# Mutating a minibinder against a Myxococcota carrier domain-containing protein

Target, a carrier domain-containing protein from Myxococcota: MLPSRESPSGEQRMLDAEQLATVLEAFIRQRFRVRADDDGFTRKTNLWEEGYVDSAGVVEVLAFLEEQVGARLPDDLLFEPEFATIDGMARMSLEGT

Starting binder: MSEEKKKRLKKLKKRLEFLADIIKALRELEKEGRMDAKTARRLSERLKRLAERIRKKIEKILA

The two are predicted to dock like this:
Amino acid sequence: MLPSRESPSGEQRMLDAEQLATVLEAFIRQRFRVRADDDGFTRKTNLWEEGYVDSAGVVEVLAFLEEQVGARLPDDLLFEPEFATIDGMARMSLEGT
Amino acid sequence: MSEEKKKRLKKLKKRLEFLADIIKALRELEKEGRMDAKTARRLSERLKRLAERIRKKIEKILA
Repeated sequence: MLPSRESPSGEQRMLDAEQLATVLEAFIRQRFRVRADDDGFTRKTNLWEEGYVDSAGVVEVLAFLEEQVGARLPDDLLFEPEFATIDGMARMSLEGT
Repeated sequence: MSEEKKKRLKKLKKRLEFLADIIKALRELEKEGRMDAKTARRLSERLKRLAERIRKKIEKILA
């Protein structure tokens, strides 16, 4: 018996958390010129505190993220330390929408 | 003033500093042509309103 593998629900769901994390990582690596061999850059790295993304970058990442999810995110997410990580951004953005 | 109030004030003040840095950087992004004026204004107004809410929370704690 095959499990049901129909497209996600009749309501459009554009991304799951892994897909969003993948898109975020690519955007951040390109935008902030993170090298492929930078071992300090992971999906759990705090990008604000480790300096990969400066204050201008925080705004750019927020704008990009809201474009990807198609919705305005709760403003208080900016203050959550986990939100400064790619995995946190992806998960919390989909929870907040 | 209680230790709980002092901790809340310190946290709220740090959030205001974080927002101030971001709002300042937003102005620079617009000036450099790295963000269009409509988006920059929308985000700036949004973040300024968030900062004002935090200032009001601080006022209530100090009242």

None of these binders has been made or assayed, so every structure and binding effect is a prediction.

## Candidate 1

Only mutations that improve binding are kept. Does R41Q+L50M qualify?

Prediction: It doesn't; binding is about flat, and the starting design remains the baseline. Binder position 41 makes no lasting target contact either way. In helix 2, Met50 keeps leucine's contacts with target Asp75 and Phe79 and adds Leu78, while binder Arg53 gains a salt bridge to Asp75. These additions bring no evident benefit.

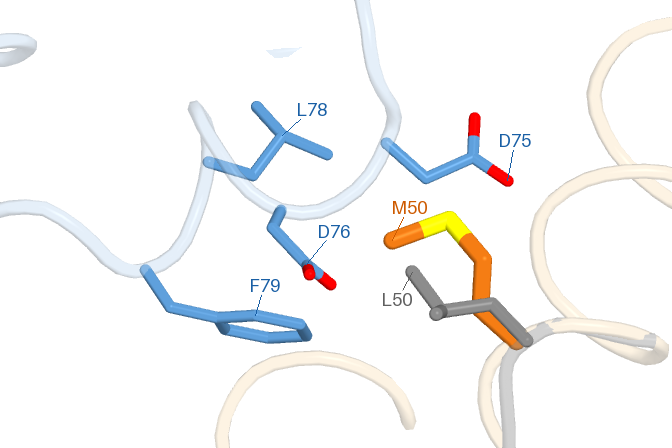
L50M beside target Asp75, Asp76, Leu78 and Phe79, with the old side chain gray, the new one orange and target residues blue. The close-ups each come from a single predicted structure, whose polar contacts are dashed; the text goes by what most predictions agree on, which may be fewer bonds.

## Candidate 2

Is L9V+L26A a stronger binder than the baseline?

Prediction: Yes, stronger, and it becomes the baseline. Both mutations shrink helix 1 side chains. Position 9 has no stable target contact, and Ala26 still meets target Val59. Binder Ile22 trades Val59 for Ser55, while Met35 gains target Glu60 and Leu43 gains target Leu62. Less bulk may let the helices settle closer, though neither mutation is tested alone.

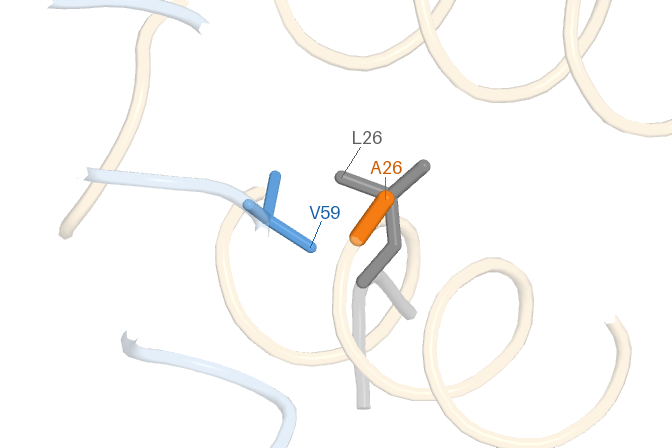
L26A beside target Val59.

## Candidate 3

Should L19V+I22L bind worse than the baseline?

Prediction: No, it should bind better, and both mutations carry forward into the new baseline. In helix 1, Val19 keeps leucine's contact with target Phe79. Leu22 retains target Ser55 and Val58 and recovers Val59, from which binder Ala26 recedes. Leucine's branching, farther from the backbone, may fit these valines better, but the gain belongs to the pair.

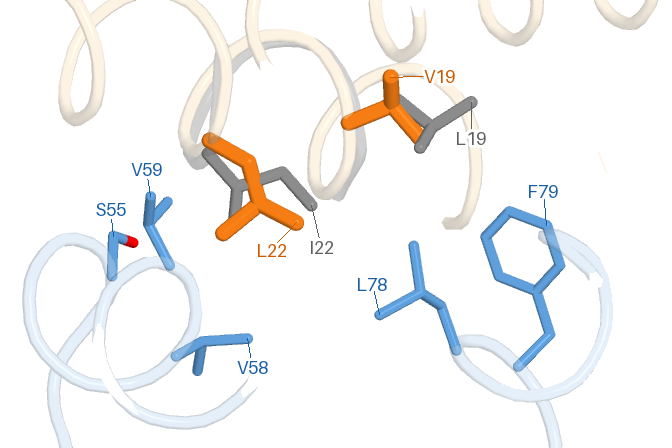
I22L and L19V with target Ser55, Val58, Val59, Leu78 and Phe79.

## Candidate 4

Is it true that R46I+R53S leaves binding unaffected?

Prediction: No, binding drops sharply. Binder Arg46, in helix 2, forms salt bridges with target Glu66 and Asp75, hydrogen-bonds to the Leu73 backbone and lies against Arg72 despite their like charges. Ile46 only grazes Glu66, and Ser53 loses arginine's bridge to Asp75. Removing two positive charges from this acidic patch is the likely cost.

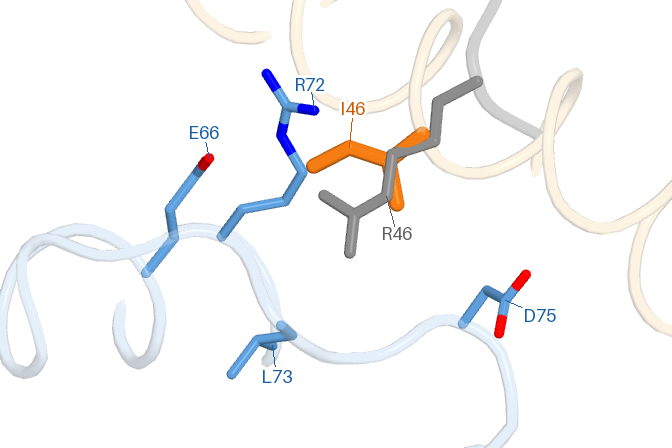
R46I with target Glu66, Arg72, Leu73 and Asp75.

## Candidate 5

Should I expect L47I+L50Y to leave binding intact, or change it?

Prediction: Change it, much for the worse. Binder position 47 shifts its faint contact from target Leu78 to Leu62. Tyr50 keeps target Asp75 and Phe79, adds Asp76 and Leu78, and hydrogen-bonds to the backbone of Leu78 and Phe79. However, binder Phe18 and Val19 both lose Phe79, suggesting that the rigid ring disrupts helix 1's packing.

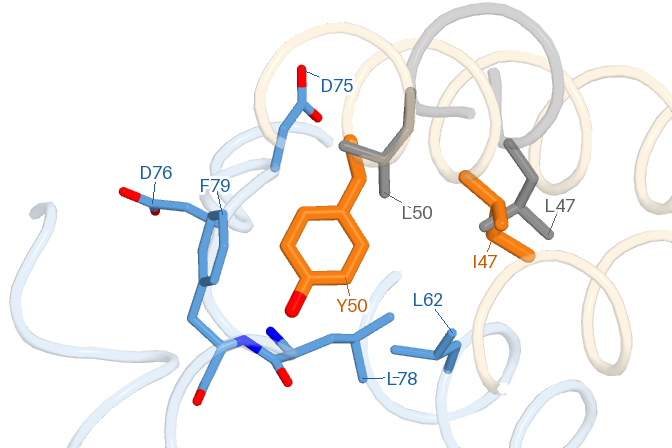
L50Y and L47I with target Leu62, Asp75, Asp76, Leu78 and Phe79.

## Candidate 6

What is the net effect of L22W+L43R on binding?

Prediction: A large net loss. Binder Trp22 keeps leucine's contacts and extends to target Leu78 and Phe79. Position 43, previously skimming target Val59, Leu62, Ala63 and Glu66, now rests on Leu62 and bridges to Glu66 and Asp75. Binder Arg42 and Arg53 lose their bridges to those same acids, so the new pairs may merely replace old ones while the indole crowds the interface.

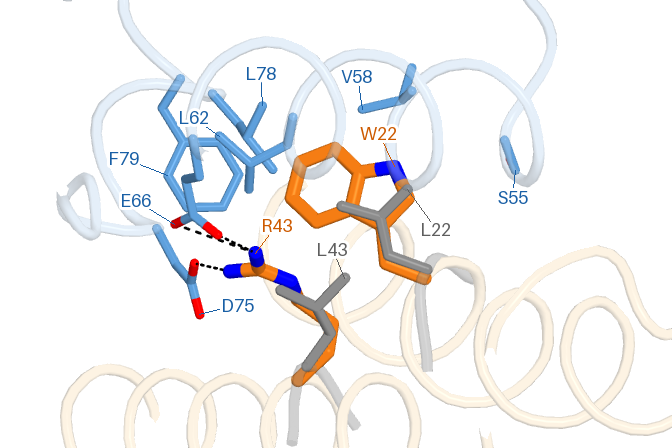
L22W and L43R with target Ser55, Val58, Leu62, Glu66, Asp75, Leu78 and Phe79.

## Candidate 7

Does L22F+L50R earn a place by improving binding?

Prediction: It doesn't; binding falls steeply. Binder Phe22 exchanges target Ser55 for Leu78. Arg50 gives up leucine's packing on target Asp75 and Phe79 for a salt bridge to Asp76. Binder Ile54 also loses Phe79, and Arg53 its bridge to Asp75. One surface charge pair probably cannot replace the nonpolar cover around Phe79, though Phe22 may share the blame.

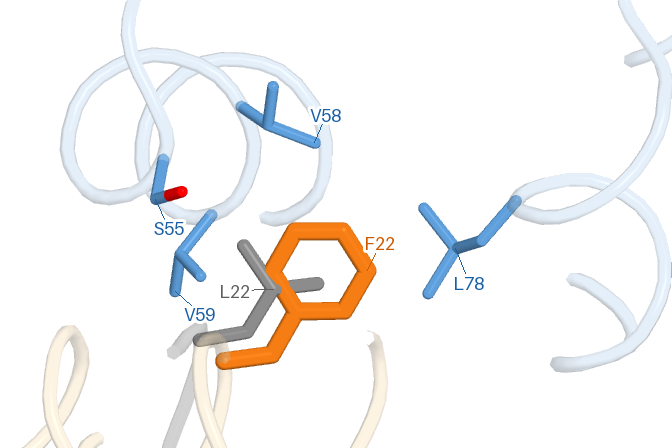
L22F with target Ser55, Val58, Val59 and Leu78.

## Candidate 8

Does R15Y+V19F bind more strongly than the baseline?

Prediction: No, far more weakly. Both helix 1 positions already touch target Phe79. Tyr15 adds a hydrogen bond to its backbone, and Phe19 adds contact with target Leu78, but binder Phe18 loses Phe79. Two extra rings may overfill the space around that residue.

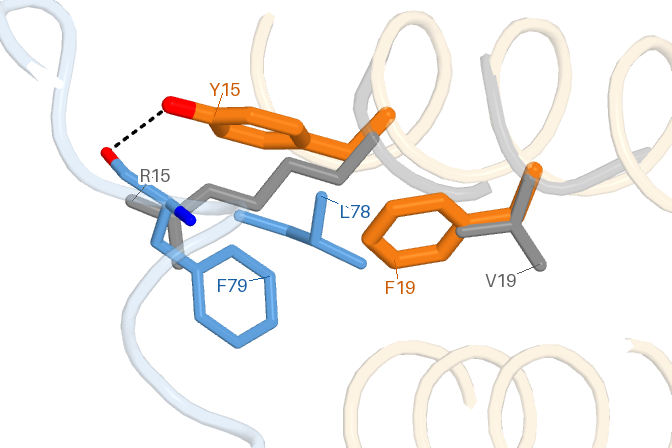
V19F and R15Y with target Leu78 and Phe79.

## Candidate 9

Is F18Y+L47R expected to bind worse than the baseline?

Prediction: Yes, much worse. Binder Phe18 sits against target Trp48, Leu78 and Phe79, whereas Tyr18 loses Trp48. Arg47 only brushes target Leu62 and Leu78 and makes no salt bridge, and binder Ile54 loses Phe79. A hydroxyl and a charge are both plausibly costly in these nonpolar surroundings.

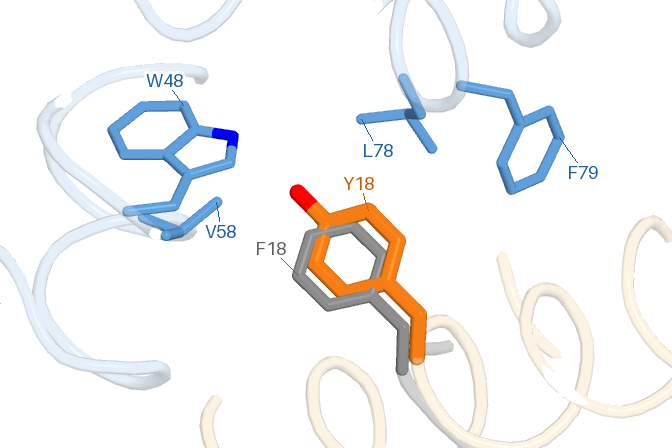
F18Y with target Trp48, Val58, Leu78 and Phe79.

## Candidate 10

Would binding be unaffected by L22F+L43A?

Prediction: No, it would drop greatly. Binder Phe22 trades target Val59 for Leu78, Ala43 retains just a light touch on Val59, and Ile54 loses target Phe79. All three candidates with a ring at 22 fare badly, which suggests a size limit, although each carries a second mutation.

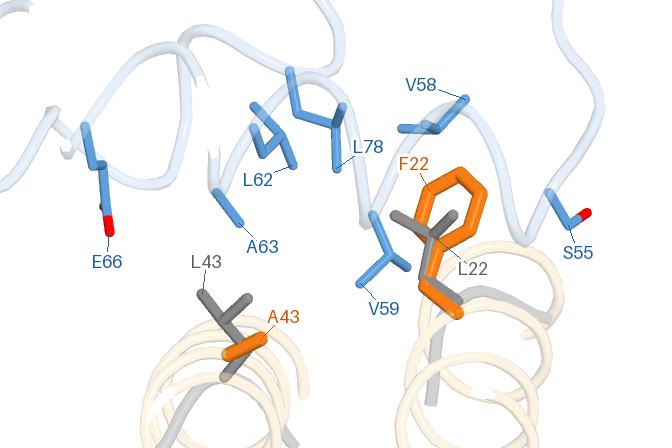
L22F and L43A with target Ser55, Val58, Val59, Leu62, Ala63, Glu66 and Leu78.

## Candidate 11

Does A26D+L29M preserve binding, or change it?

Prediction: It changes it, for the worse. In helix 1, Met29 matches leucine's contacts with target Ala56, Val59 and Glu60. Asp26 presses on Val59, which alanine hardly reaches, and binder Arg42 loses its bridge to target Glu66. A carboxylate against valine sheds water without gaining a partner, a possible source of the loss.

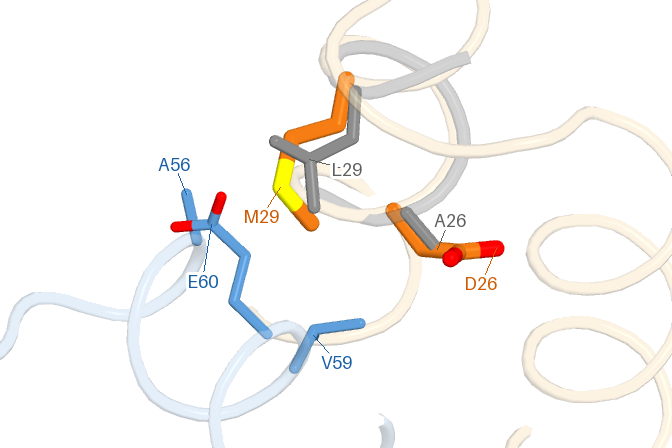
L29M and A26D with target Ala56, Val59 and Glu60.

## Candidate 12

What does L29Y+R42Q do to binding overall?

Prediction: A large net loss. Binder Tyr29 keeps target Ala56 and Glu60 and hydrogen-bonds to the latter, but loses Val59. Gln42, in helix 2, gives up arginine's bridge to target Glu66 and its proximity to the like-charged Arg72. The ring may fit poorly where leucine covered Val59, but the two effects cannot be separated here.

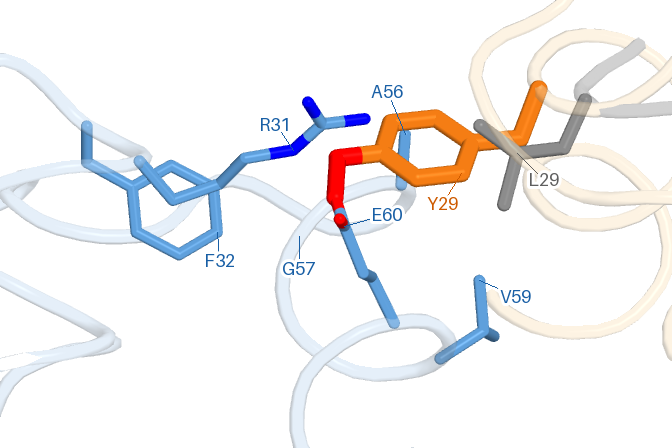
L29Y with target Arg31, Phe32, Ala56, Gly57, Val59 and Glu60.

## Candidate 13

If only improvements count, does A25N+L43F qualify?

Prediction: It doesn't; binding goes far down. Binder Asn25 keeps alanine's contacts with target Ser55 and Ala56 and adds a hydrogen bond to Ser55. Phe43 packs against target Val59, Leu62 and Ala63, which leucine only skims. The contacts don't explain the loss, though larger side chains might hold the proteins apart.

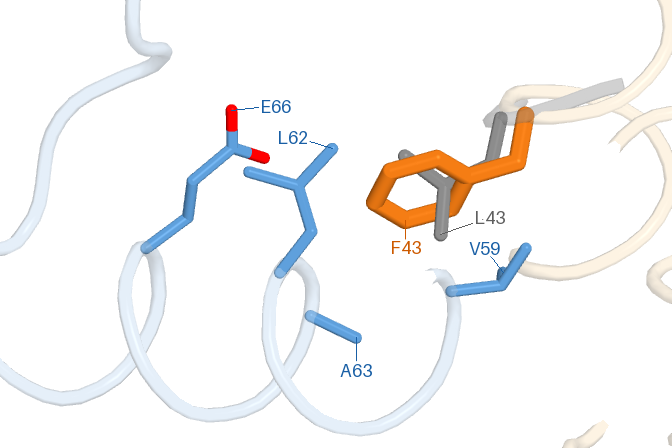
L43F with target Val59, Leu62, Ala63 and Glu66.

## Candidate 14

Is R15K+R34P a stronger binder than the baseline?

Prediction: No, roughly equivalent, so the baseline stays. Binder Lys15 touches target Phe79 as arginine does. In the loop, Pro34 loses both a salt bridge to target Glu60 and a like-charge approach to target Arg31, which may cancel out. Binder Arg42 also loses its bridge to target Glu66, suggesting that this pair is dispensable.

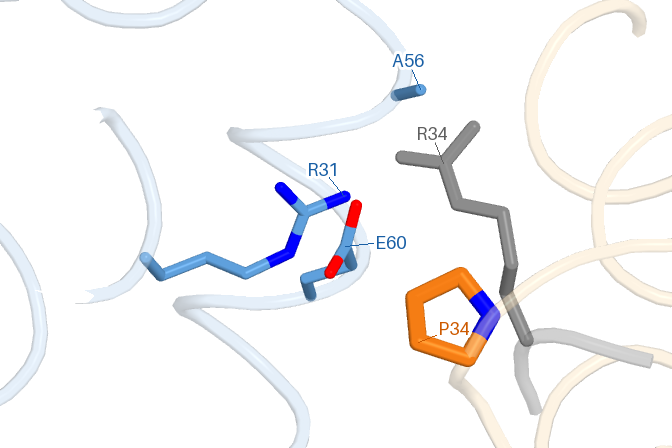
R34P with target Arg31, Ala56 and Glu60.

## Candidate 15

Should T39I+L50M bind less well than the baseline?

Prediction: No, about the same, and it is not carried forward. Binder position 39 just grazes target Ala63 with either side chain. Met50 again adds target Leu78 to Asp75 and Phe79, and binder Arg42 again loses its bridge without apparent cost. Flexible, nonpolar methionine seems a fair substitute for leucine here.

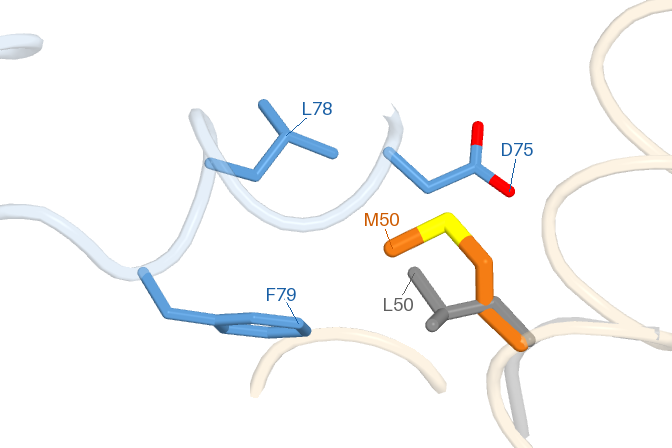
L50M with target Asp75, Leu78 and Phe79.

## Candidate 16

Is it true that R15M+R46Q has no effect on binding?

Prediction: No, binding drops. Binder Met15 still touches target Phe79. Gln46 keeps the hydrogen bond to the target's Leu73 backbone and makes one to Asp75, but loses both salt bridges. Those remaining bonds, along with the retained binder Arg53, may explain why the loss is smaller than with R46I+R53S.

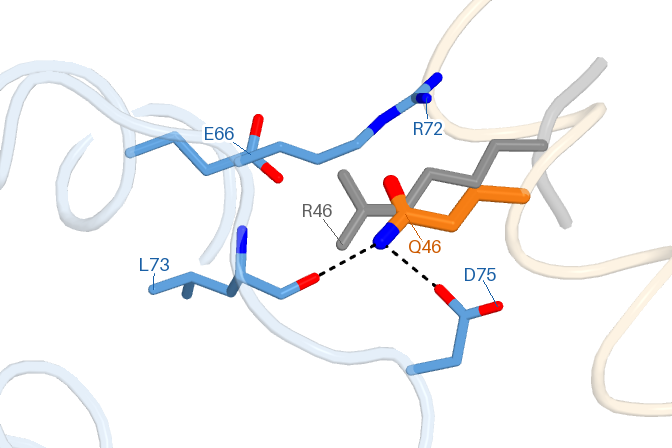
R46Q with target Glu66, Arg72, Leu73 and Asp75.

## Candidate 17

Should I expect F18Q+R53K to leave binding intact, or alter it?

Prediction: Alter it, greatly for the worse. Binder Gln18 loses target Trp48 and Leu78 and scarcely reaches Phe79. Lys53 keeps its charge but not the bridge to target Asp75. A polar amide probably cannot replace phenylalanine in this hydrophobic cluster, though the lost bridge may contribute.

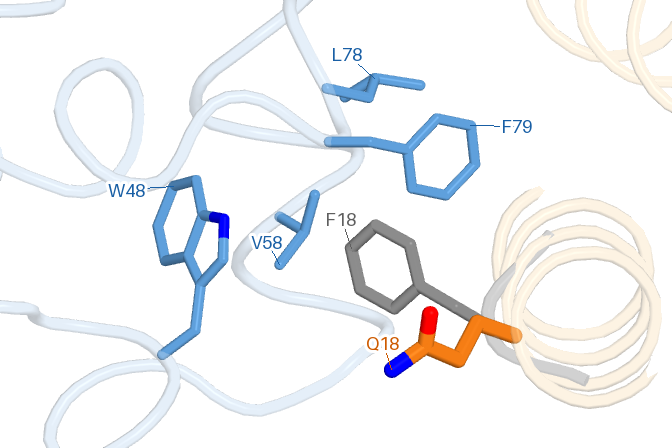
F18Q with target Trp48, Val58, Leu78 and Phe79.

## The final design

The best design is candidate 3, which carries L9V+L19V+I22L+L26A. It is predicted to bind far better than the starting design, with a confidently modelled interface.

Final binder: MSEEKKKRVKKLKKRLEFVADLIKAARELEKEGRMDAKTARRLSERLKRLAERIRKKIEKILA

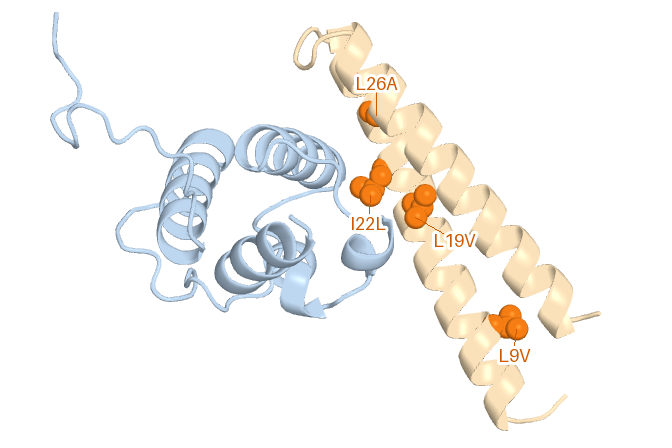
The final complex, with the target pale blue, the binder pale orange and side chains that differ from the start as orange spheres.

## What this target wants

Because the mutations come in pairs, preferences at single positions are inferences.

The predictions favor a close nonpolar fit around target Trp48, Leu78 and Phe79. Binder Phe18 touches all three, supported at Phe79 by Val19, Ile54 and leucine or methionine at 50. Against the target helix bearing Ser55, Ala56, Val58 and Val59, they favor leucine at binder positions 22 and 29 and alanine at 25 and 26. Leucine also remains the best-supported choice at 43 and 47, despite its light contacts.

At target Glu66 and Asp75, the predictions favor binder Arg46, which pairs with both acids and the Leu73 backbone, probably helped by Arg53. The salt bridges from binder Arg34 and Arg42 appear less important.

They disfavor new aromatic rings at binder positions 19, 22, 29, 43 and 50, polar or charged replacements at 18, 26, 47 and 50, and loss of the charge at 46. Extra contacts and hydrogen bonds often accompany weaker predicted binding here, so modest side chains that preserve the surrounding packing are the better prospect.